Mutating a nanobody against a Mycoplasma DNA polymerase helix-hairpin-helix protein

The target is a DNA polymerase helix-hairpin-helix motif domain-containing protein from Mycoplasma sp., possibly just one domain of it: MSRGFKFRNIDIYRSLEKTFILHEDNESLIIPLMAIDGLGEQVAKNIVVEREKGSFISEKDFIDRTKINKTQLGKLKALDILNFN

The starting binder is a 125-residue nanobody: QVQLQESGGGLVQPGGSLRLSCAASGLTSSIKIMGWFRQAPGKEREFVAMIILGNGVADYADSVKGRFTISRDNGKNTVYLQMDSLKPEDTAVYYCAAPTLGYGRTSLSESEPSWGQGTQVTVSS

Structure prediction before any mutation:
């Protein structure tokens, strides 16, 4: 019997590096970036810092700004959490 | 598809310690995060601690930082919550949770983690 909090998938524009975020509904948590196996702290920090400078406009832009490697990028793609405007 | 079994709750005096355990069984290969929530009588359910199993990164509610430590058993899907310097306000039912990451999903807001049945922790003189 389940009584509680739900979990929201990792969000490139909201998730923090290591910290869960209590959603505005007070009943769900947004999963941190470092829950992705093999995503290092520096790449997670780059994502958080770079998104504040403006949205990621392409995969190349994302790679250039975050320094994510091919293996890490593949994991983000498998989670279907990348979107580019 | 995942079953969680909590243990280690009980009655303890203020300033005392308890260690909770949560063992996962079933389709455990999908478990990436495990942790603890609690609910005191008449209060809202609250986050206590979570650990990322793959790298050991932990996060804590402010109310327990410095007093509680979450840890994992290497190679097993078991986590522990070491609770030190317990206070009466820590009295609650403690629930283990094991969310999974969503693949190909736009949101997990409709997904519930696996939950344990809860274990009572009572801190009283």
């Amino acid at each position: 019997m389940s009584r509680g909090f739900k979990f929201r998938n990792i969000d490139i524009y909201r998730s923090l590096e290591k910290t869960f975020i209590l959603h505005e509904d007070n009943e769900s948590l947004i999963i941190p970036l470092m829950a992705i196996d093999g995503l290092g702290e520096q790449v997670a920090k780059n994502i958080v810092v770079e998104r504040e400078k403006g949205s990621f406009i392409s995969e190349k832009d994302f790679i250039d700004r975050t320094k994510i490697n091919k293996t890490q990028l593949g994991k983000l793609k498998a989670l279907d959490i990348l979107n580019f405007n | 598809q995942v079953q969680l079994q909590e243990s280690g709750g009980g009655l303890v005096q203020p300033g005392g310690s308890l260690r909770l355990s949560c063992a996962a069984s079933g389709l455990t290969s999908s478990i990436k995060i495990m942790g603890w929530f609690r609910q005191a009588p008449g209060k809202e359910r609250e986050f206590v601690a979570m650990i990322i199993l793959g790298n050991g990164v932990a996060d804590y509610a402010d109310s327990v930082k410095g007093r509680f430590t979450i840890s994992r058993d290497n190679g097993k899907n078991t986590v522990y919550l070491q609770m030190d310097s317990l206070k009466p306000e820590d009295t609650a039912v403690y629930y283990c949770a094991a969310p999974t990451l969503g693949y190909g999903r736009t949101s997990l807001s409709e997904s519930e983690p696996s939950w344990g049945q809860g274990t009572q922790v009572t801190v009283s003189s």

The site combines the target's strand residues F7 and L29, loop residues such as F5, F20 and I31, and helical M34, A35 and L79. The binder's CDR1 reaches target F20, I31, A35 and D37, CDR2 spans K18 to F20, M34 and A35, and CDR3 touches F7, I31 and L79, among others. Its framework meets the target's N-terminal stretch. Numbering runs sequentially along each chain, with no antibody scheme. All structures and binding outcomes here are computed predictions, not measurements. Each trial mutates the best design so far and is compared with it.

1. L101G with S109D ranks about level with the start. Glycine gives up the leucine's packing on target I31 and A35, while D109 makes a backbone-to-backbone hydrogen bond with target N9 and binder Y103 settles against I31. Loss and gain may cancel, or neither may matter much. The starting design is retained.

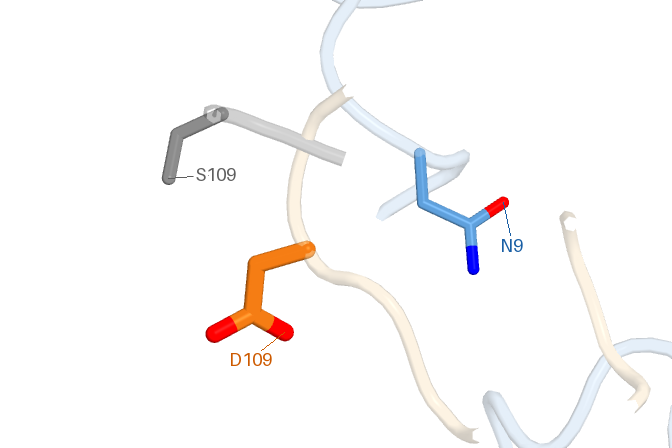
S109D near target N9, with the old binder laid onto the new pose; in the close-ups the old side chain is gray, the new one orange and target residues blue. The close-ups each come from a single predicted structure, whose polar contacts are dashed; only those that persist from model to model count as bonds in the text.

2. I33Y with Y103I ranks lower. In CDR1, tyrosine keeps the isoleucine's contacts with target F20, I31 and A35 and adds F7. In CDR3, however, I103 loses the tyrosine's hold on target L79, and binder I52 slips off target M34. Crowding at 33 or the missing ring at 103 could be responsible, and both mutations are dropped.

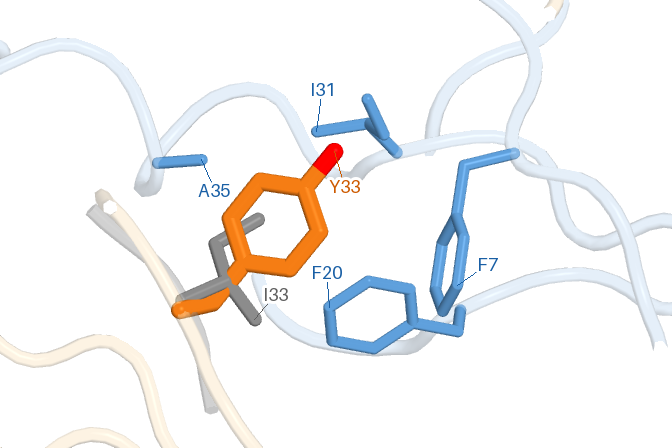
I33Y with target F7, F20, I31 and A35.

3. G54H with P99V is expected to enhance affinity. The CDR2 glycine only grazes target D37, whereas histidine packs against both A35 and D37. Valine preserves the proline's contact with target F7, and binder E112 gains a salt bridge to target K6. Filling the space beside D37 is the most visible explanation, though valine may contribute. Both are carried forward.

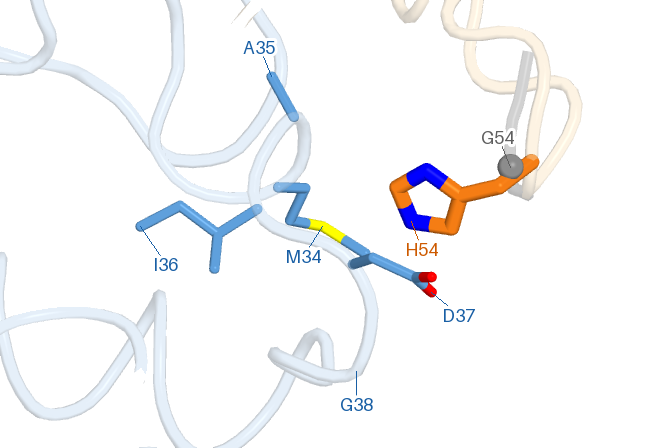
G54H beside target M34 through G38.

4. N55D with V57M ranks far lower, and the complex can no longer be modelled with confidence. Before mutation, N55 hydrogen-bonds to the backbone of target M34 and V57 rests on target K18. Aspartate lacks the amide's hydrogen-bond donor and adds negative charge, while methionine needs more length than valine. Either might unsettle CDR2, but there is no reliable structure to check. Neither is kept.

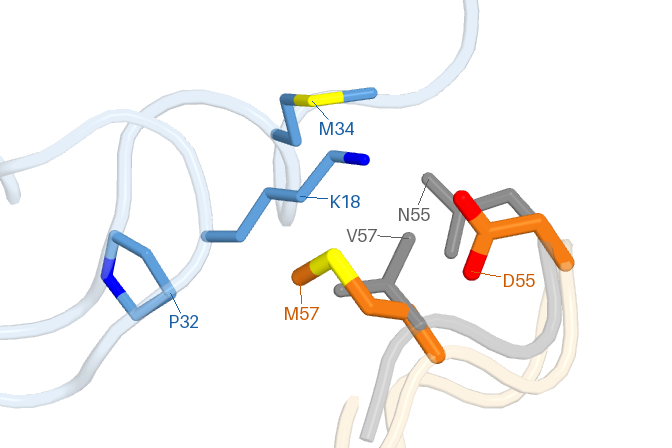
V57M and N55D with target K18, P32 and M34.

5. D59F with L101I is predicted to reduce affinity sharply, again leaving the binder without a dependable placement. D59 had lain against target T19 and F20, hydrogen-bonding to the F20 backbone, which a phenyl ring cannot do. L101 had packed on target I31 and A35. Since even glycine at 101 is tolerated in trial 1, I suspect D59F more, although isoleucine's branching could also interfere. The pair is discarded.

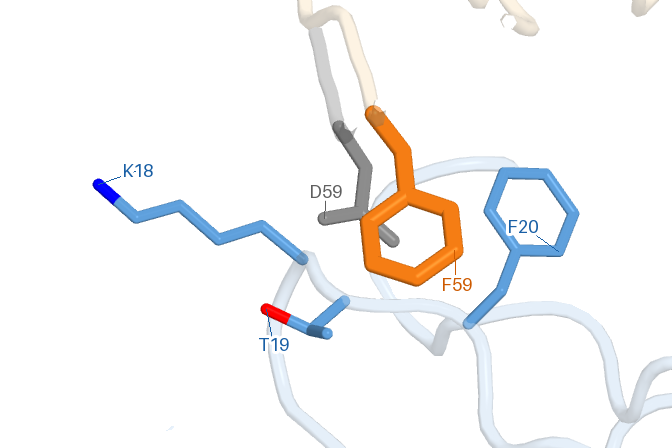
D59F with target K18, T19 and F20.

6. L108P with S111P ranks higher. Serine 111 had hydrogen-bonded to the backbone of target F7; proline instead packs across F7, R8, N9 and I31. Position 108 has little contact with the target as either residue. The gain comes despite binder E110 and E112 losing their salt bridges to target K6, which suggests that nonpolar packing, perhaps with a stiffer CDR3, outweighs those charge pairs. Both prolines join the best design so far.

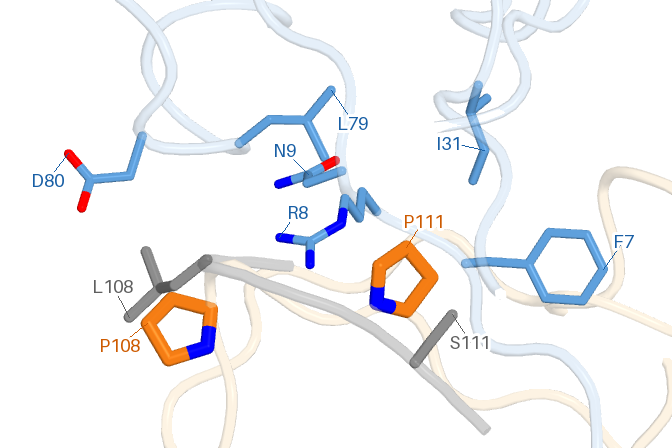
S111P and L108P with target F7, R8, N9, I31, L79 and D80.

7. I33Y with G102P ranks far lower. Tyrosine again adds target F7 to the contacts with F20, I31 and A35. P102 only brushes target N9, A78 and L79, much as glycine brushed L79, and binder L101 gains L79. These contacts do not explain the drop. Proline may restrict the loop unfavorably, and I33Y has now appeared in two lower-ranking designs. Neither goes forward.

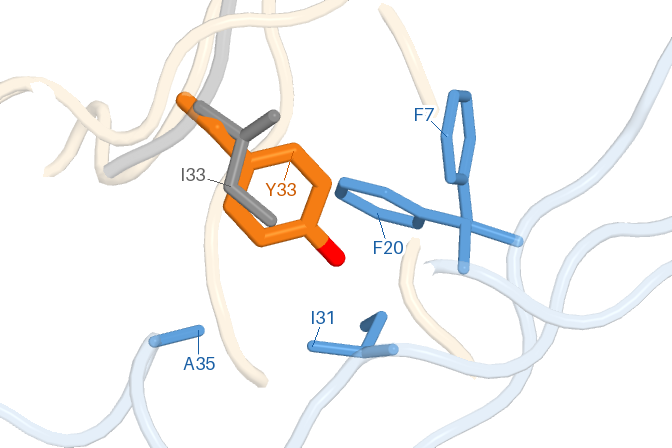
I33Y against target F7, F20, I31 and A35.

8. I52N with P111T brings a large predicted loss of affinity, and no trustworthy binding geometry emerges. I52 had covered target M34 and A35, and P111 had covered F7 through N9 and I31. Both mutations put polar groups where hydrocarbon sat. Serine at 111 supports a well-defined complex in earlier designs, so asparagine at 52 seems the likelier culprit. Both are rejected.

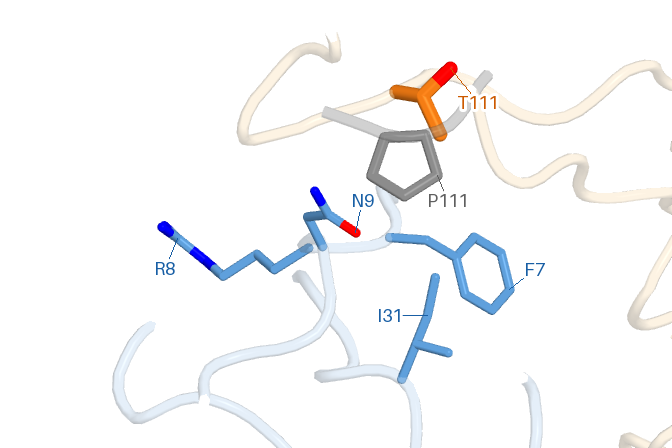
P111T with target F7, R8, N9 and I31.

9. I33N with I52L also ranks far lower. Asparagine gives up the packing on target I31 and A35 and keeps only glancing contact with F7 and F20. Leucine retains target M34 and A35 and adds F20, but binder N55 loses its hydrogen bond to the M34 backbone. A polar residue probably suits this greasy patch poorly, though leucine's different shape may share the blame. The best design so far stands.

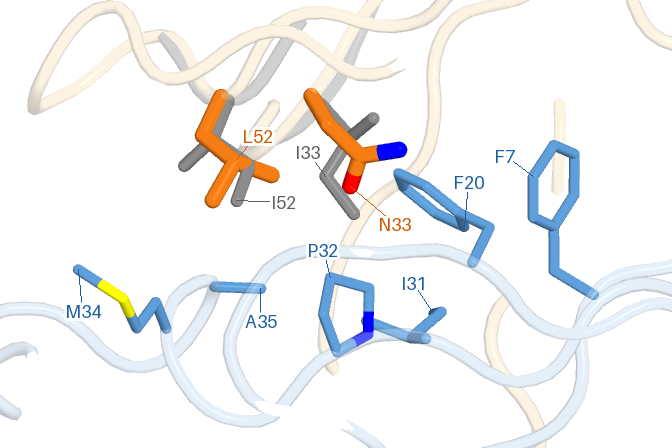
I52L and I33N with target F7, F20, I31, P32, M34 and A35.

10. D59A with S109K is expected to reduce affinity. Alanine still touches target T19 but loses both the packing on F20 and the hydrogen bond to its backbone. K109, replacing a serine with little contact, forms a salt bridge to target D80. Nearby contacts reshuffle, and binder N55 loses its bond to target M34. The new charge pair apparently cannot offset the losses around CDR2, and neither mutation is kept.

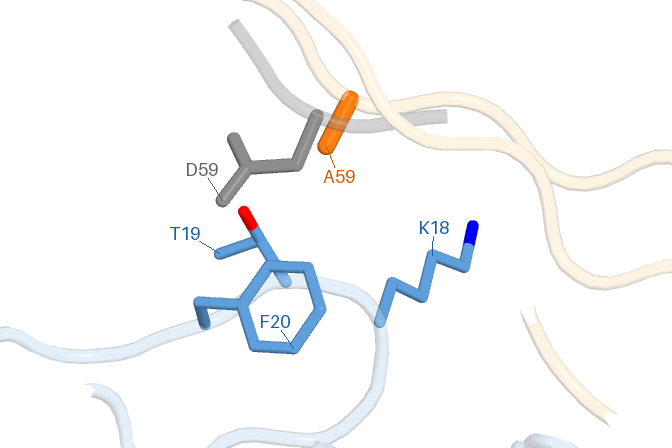
D59A with target K18, T19 and F20.

11. T100I with P113S ranks higher. Position 100 makes no lasting target contact before or after, and serine 113 sits on target F7 as proline did. The differences lie elsewhere: binder G104 and S109 gain backbone hydrogen bonds to target A78 and N9 respectively, and framework W115 reaches target F7. I read this as an indirect effect on how CDR3 lies. Both mutations are adopted.

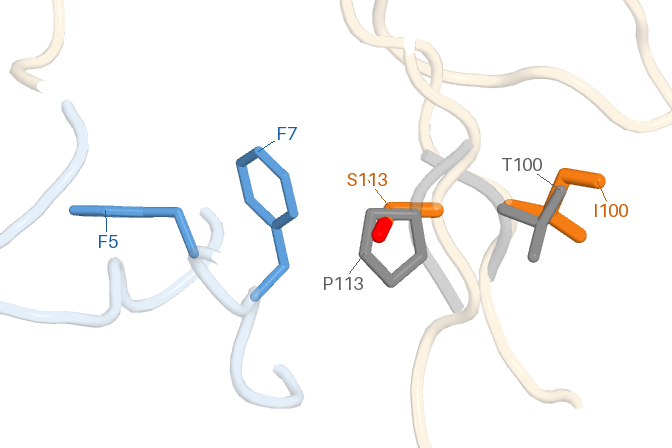
P113S and T100I with target F5 and F7.

12. M50S with G102R is predicted to enhance affinity. Serine gives up the methionine's packing on target F7 and F20, and arginine, like glycine, merely skims target L79. Around them, binder K32 gains packing on target A35 and D37 and binder I33 trades target I31 for P32, while binder F47 and I52 lose target L29 and A35 respectively. A smaller residue at 50 may let the binder reseat, but the contacts give no clear explanation. This becomes the best design so far.

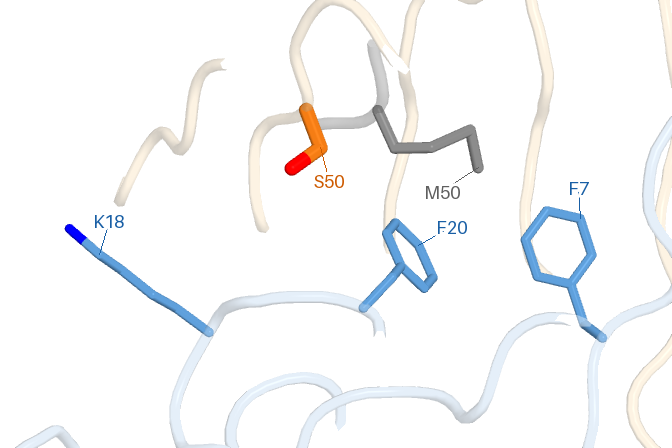
M50S with target F7, K18 and F20.

13. V99I with P111V leaves the ranking essentially unchanged. Isoleucine keeps target F7 and I31 but loses F20. Valine at 111 keeps F7, N9 and I31, gives up R8, and forms a backbone-to-backbone hydrogen bond with F7, plausibly through the amide hydrogen that proline lacks. These modest nonpolar swaps appear tolerated, but V99 and P111 stay.

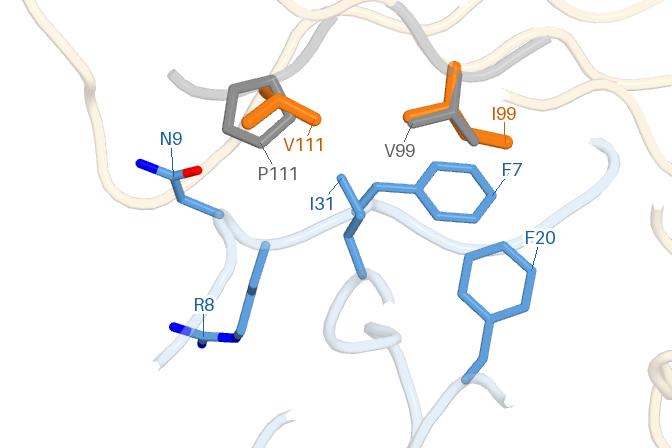
P111V and V99I with target F7, R8, N9, F20 and I31.

14. N55Y with P108Y ranks lower. N55 by now makes only slight contact, whereas tyrosine packs on target M34 and G38 through G40 and hydrogen-bonds to the backbone of that G38 to G40 stretch. Meanwhile binder H54 loses its hydrogen bonds to the M34 and I36 backbone and its packing on G38. Position 108 stays clear of the target. Y55 seems to compete with the histidine for the same loop, although losing P108 may also cost something. Both are dropped.

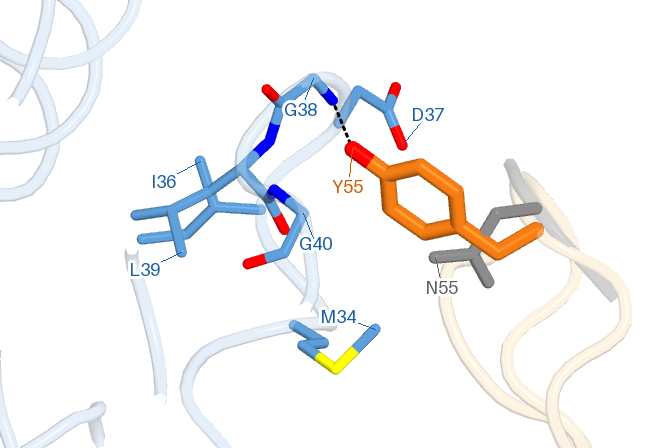
N55Y with target M34 and I36 through G40.

15. I52F with L101W is expected to reduce affinity greatly. Phenylalanine adds target P32 and A35 to the isoleucine's K18 and M34, and tryptophan spreads from target I31 to I10, A35, I36 and L79. Yet binder H54 again loses its bonds to target M34 and I36, and binder K32 comes off A35. The larger rings may push their neighbors out of position, so broader contact need not mean a better fit. Neither is retained.

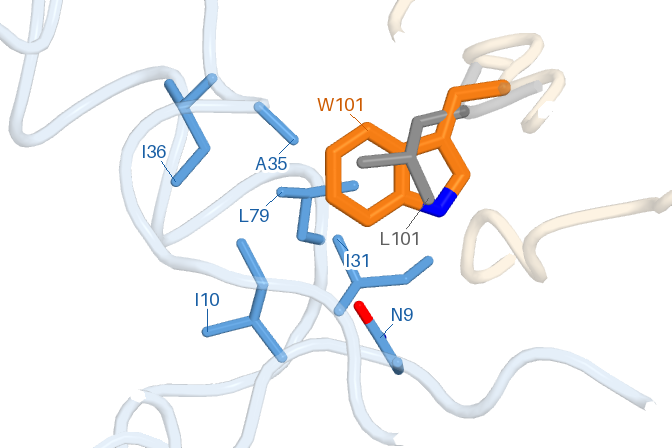
L101W with target N9, I10, I31, A35, I36 and L79.

16. S107Y with P111M makes no appreciable difference to predicted affinity. Tyrosine packs on target N9 and L79, where serine had only approached D80. Methionine keeps the proline's contacts with target F7 through N9 and I31 and adds a backbone hydrogen bond with F7, while binder L101 loses I31. This edge of CDR3 seems to accept bulk without rewarding it, and the design stays as it was.

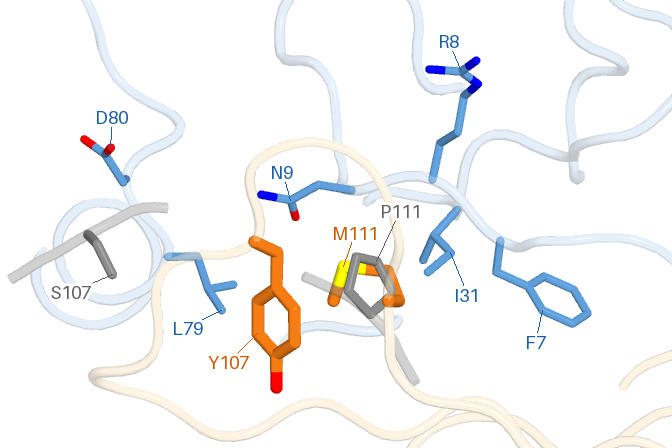
P111M and S107Y with target F7, R8, N9, I31, L79 and D80.

17. I33M with H54W ranks about the same. Methionine matches the isoleucine's packing on target F20, P32 and A35. Tryptophan retains the histidine's hydrogen bonds to the target M34 and I36 backbone, loses the one to G38, and extends its packing to L39 and G40. Each replacement preserves the essential chemistry, a nonpolar chain at 33 and a ring with an NH at 54, which may explain the tie. I33 and H54 remain.

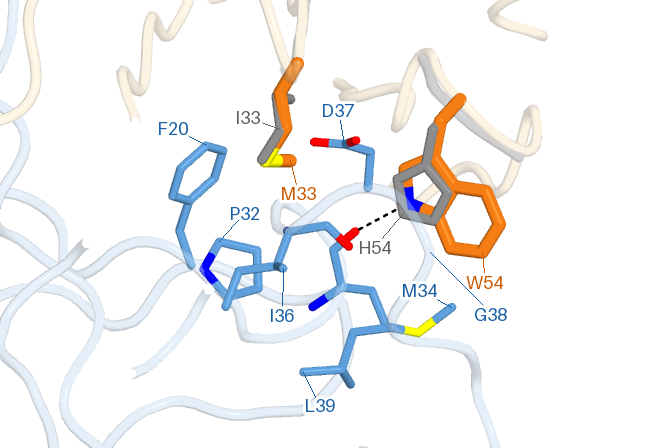
H54W and I33M with target F20, P32, M34 and I36 through L39.

18. L101D with S109G ranks far lower. Aspartate abandons target I31 and only grazes L79, and glycine loses the backbone hydrogen bond to target N9. Binder K32 and H54 also shed packing around target A35 through G38. Given that glycine at 101 is tolerated in trial 1, a charge beside a hydrophobic surface looks more harmful than the missing leucine, though added flexibility at 109 may contribute. Both are discarded.

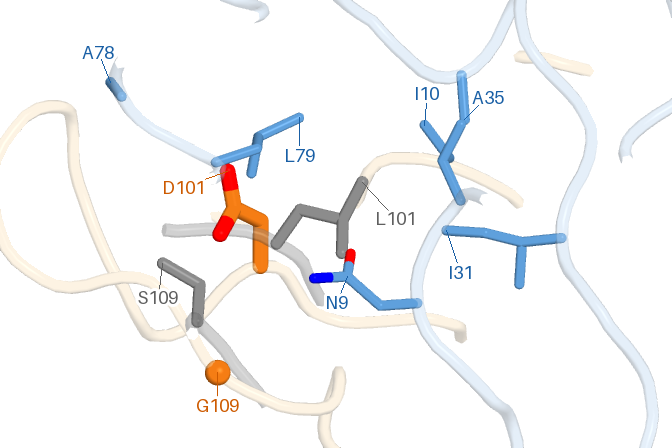
L101D and S109G with target N9, I10, I31, A35, A78 and L79.

19. I52M with V99Y produces a large drop in predicted affinity. Methionine keeps target K18 and M34 and adds P32; tyrosine keeps target F7 and I31 but exchanges F20 for A35. Binder K32 loses A35, and framework R45 loses its packing and hydrogen bond at target R3. Changes so far apart suggest that the binder has shifted, perhaps because tyrosine is too large for the center of the interface, though I52M cannot be excluded. Neither is kept.

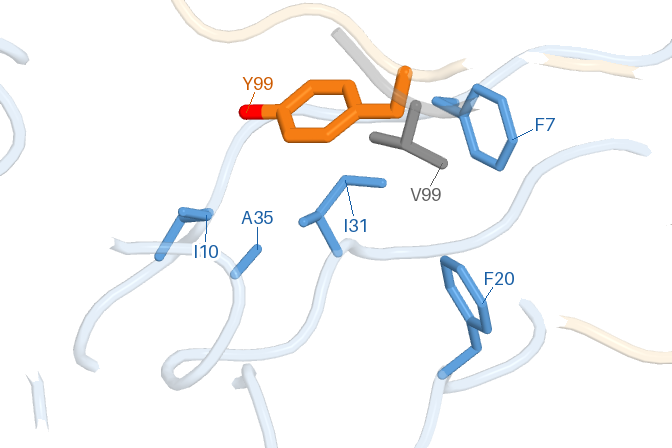
V99Y with target F7, I10, F20, I31 and A35.

The best design overall comes from trial 12 and carries M50S, G54H, P99V, T100I, G102R, L108P, S111P and P113S. It ranks far higher than the start and has a confidently modelled interface. Its sequence is: QVQLQESGGGLVQPGGSLRLSCAASGLTSSIKIMGWFRQAPGKEREFVASIILHNGVADYADSVKGRFTISRDNGKNTVYLQMDSLKPEDTAVYYCAAVILRYGRTSPSEPESSWGQGTQVTVSS

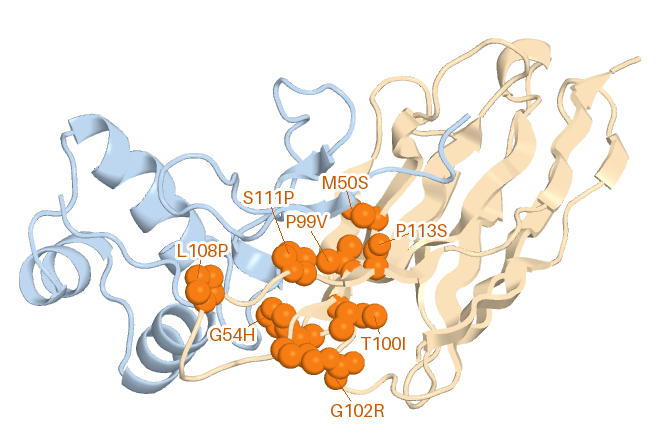
The whole final complex, with the target pale blue, the binder pale orange and side chains that differ from the start as orange spheres.

The predictions favor a binder that covers the target's hydrophobic F7, F20 and I31 with moderately sized nonpolar side chains. Binder I33, V99, L101 and P111 do this, with methionine tolerated at 33, isoleucine at 99, and valine or methionine at 111. Isoleucine looks safest at 52, against target K18 and M34, since every design that replaces it ranks far lower. Mutations always come in pairs, however, so these preferences are inferences.

Around that core, the target's M34 to G38 backbone appears to suit a hydrogen-bonding ring at binder 54. Binder K32 supplies a salt bridge to target D37, Y103 spans D37 and the K75 to L79 helix, and D59 hydrogen-bonds to T19. Framework F37, R45 and W115 cover the target's N-terminal stretch. Small serine at 50 and the CDR3 changes at 100, 102, 108 and 113 accompany gains, possibly by adjusting the fit.

The predictions argue against large aromatics at binder 33, 52, 99 and 101, asparagine at 33 or 52, aspartate at 101, replacing D59 with a nonpolar residue, and crowding H54 from position 55. Extra contacts and peripheral salt bridges appear to be worth little if they come at the expense of the central packing or the hydrogen bonds to the target's backbone.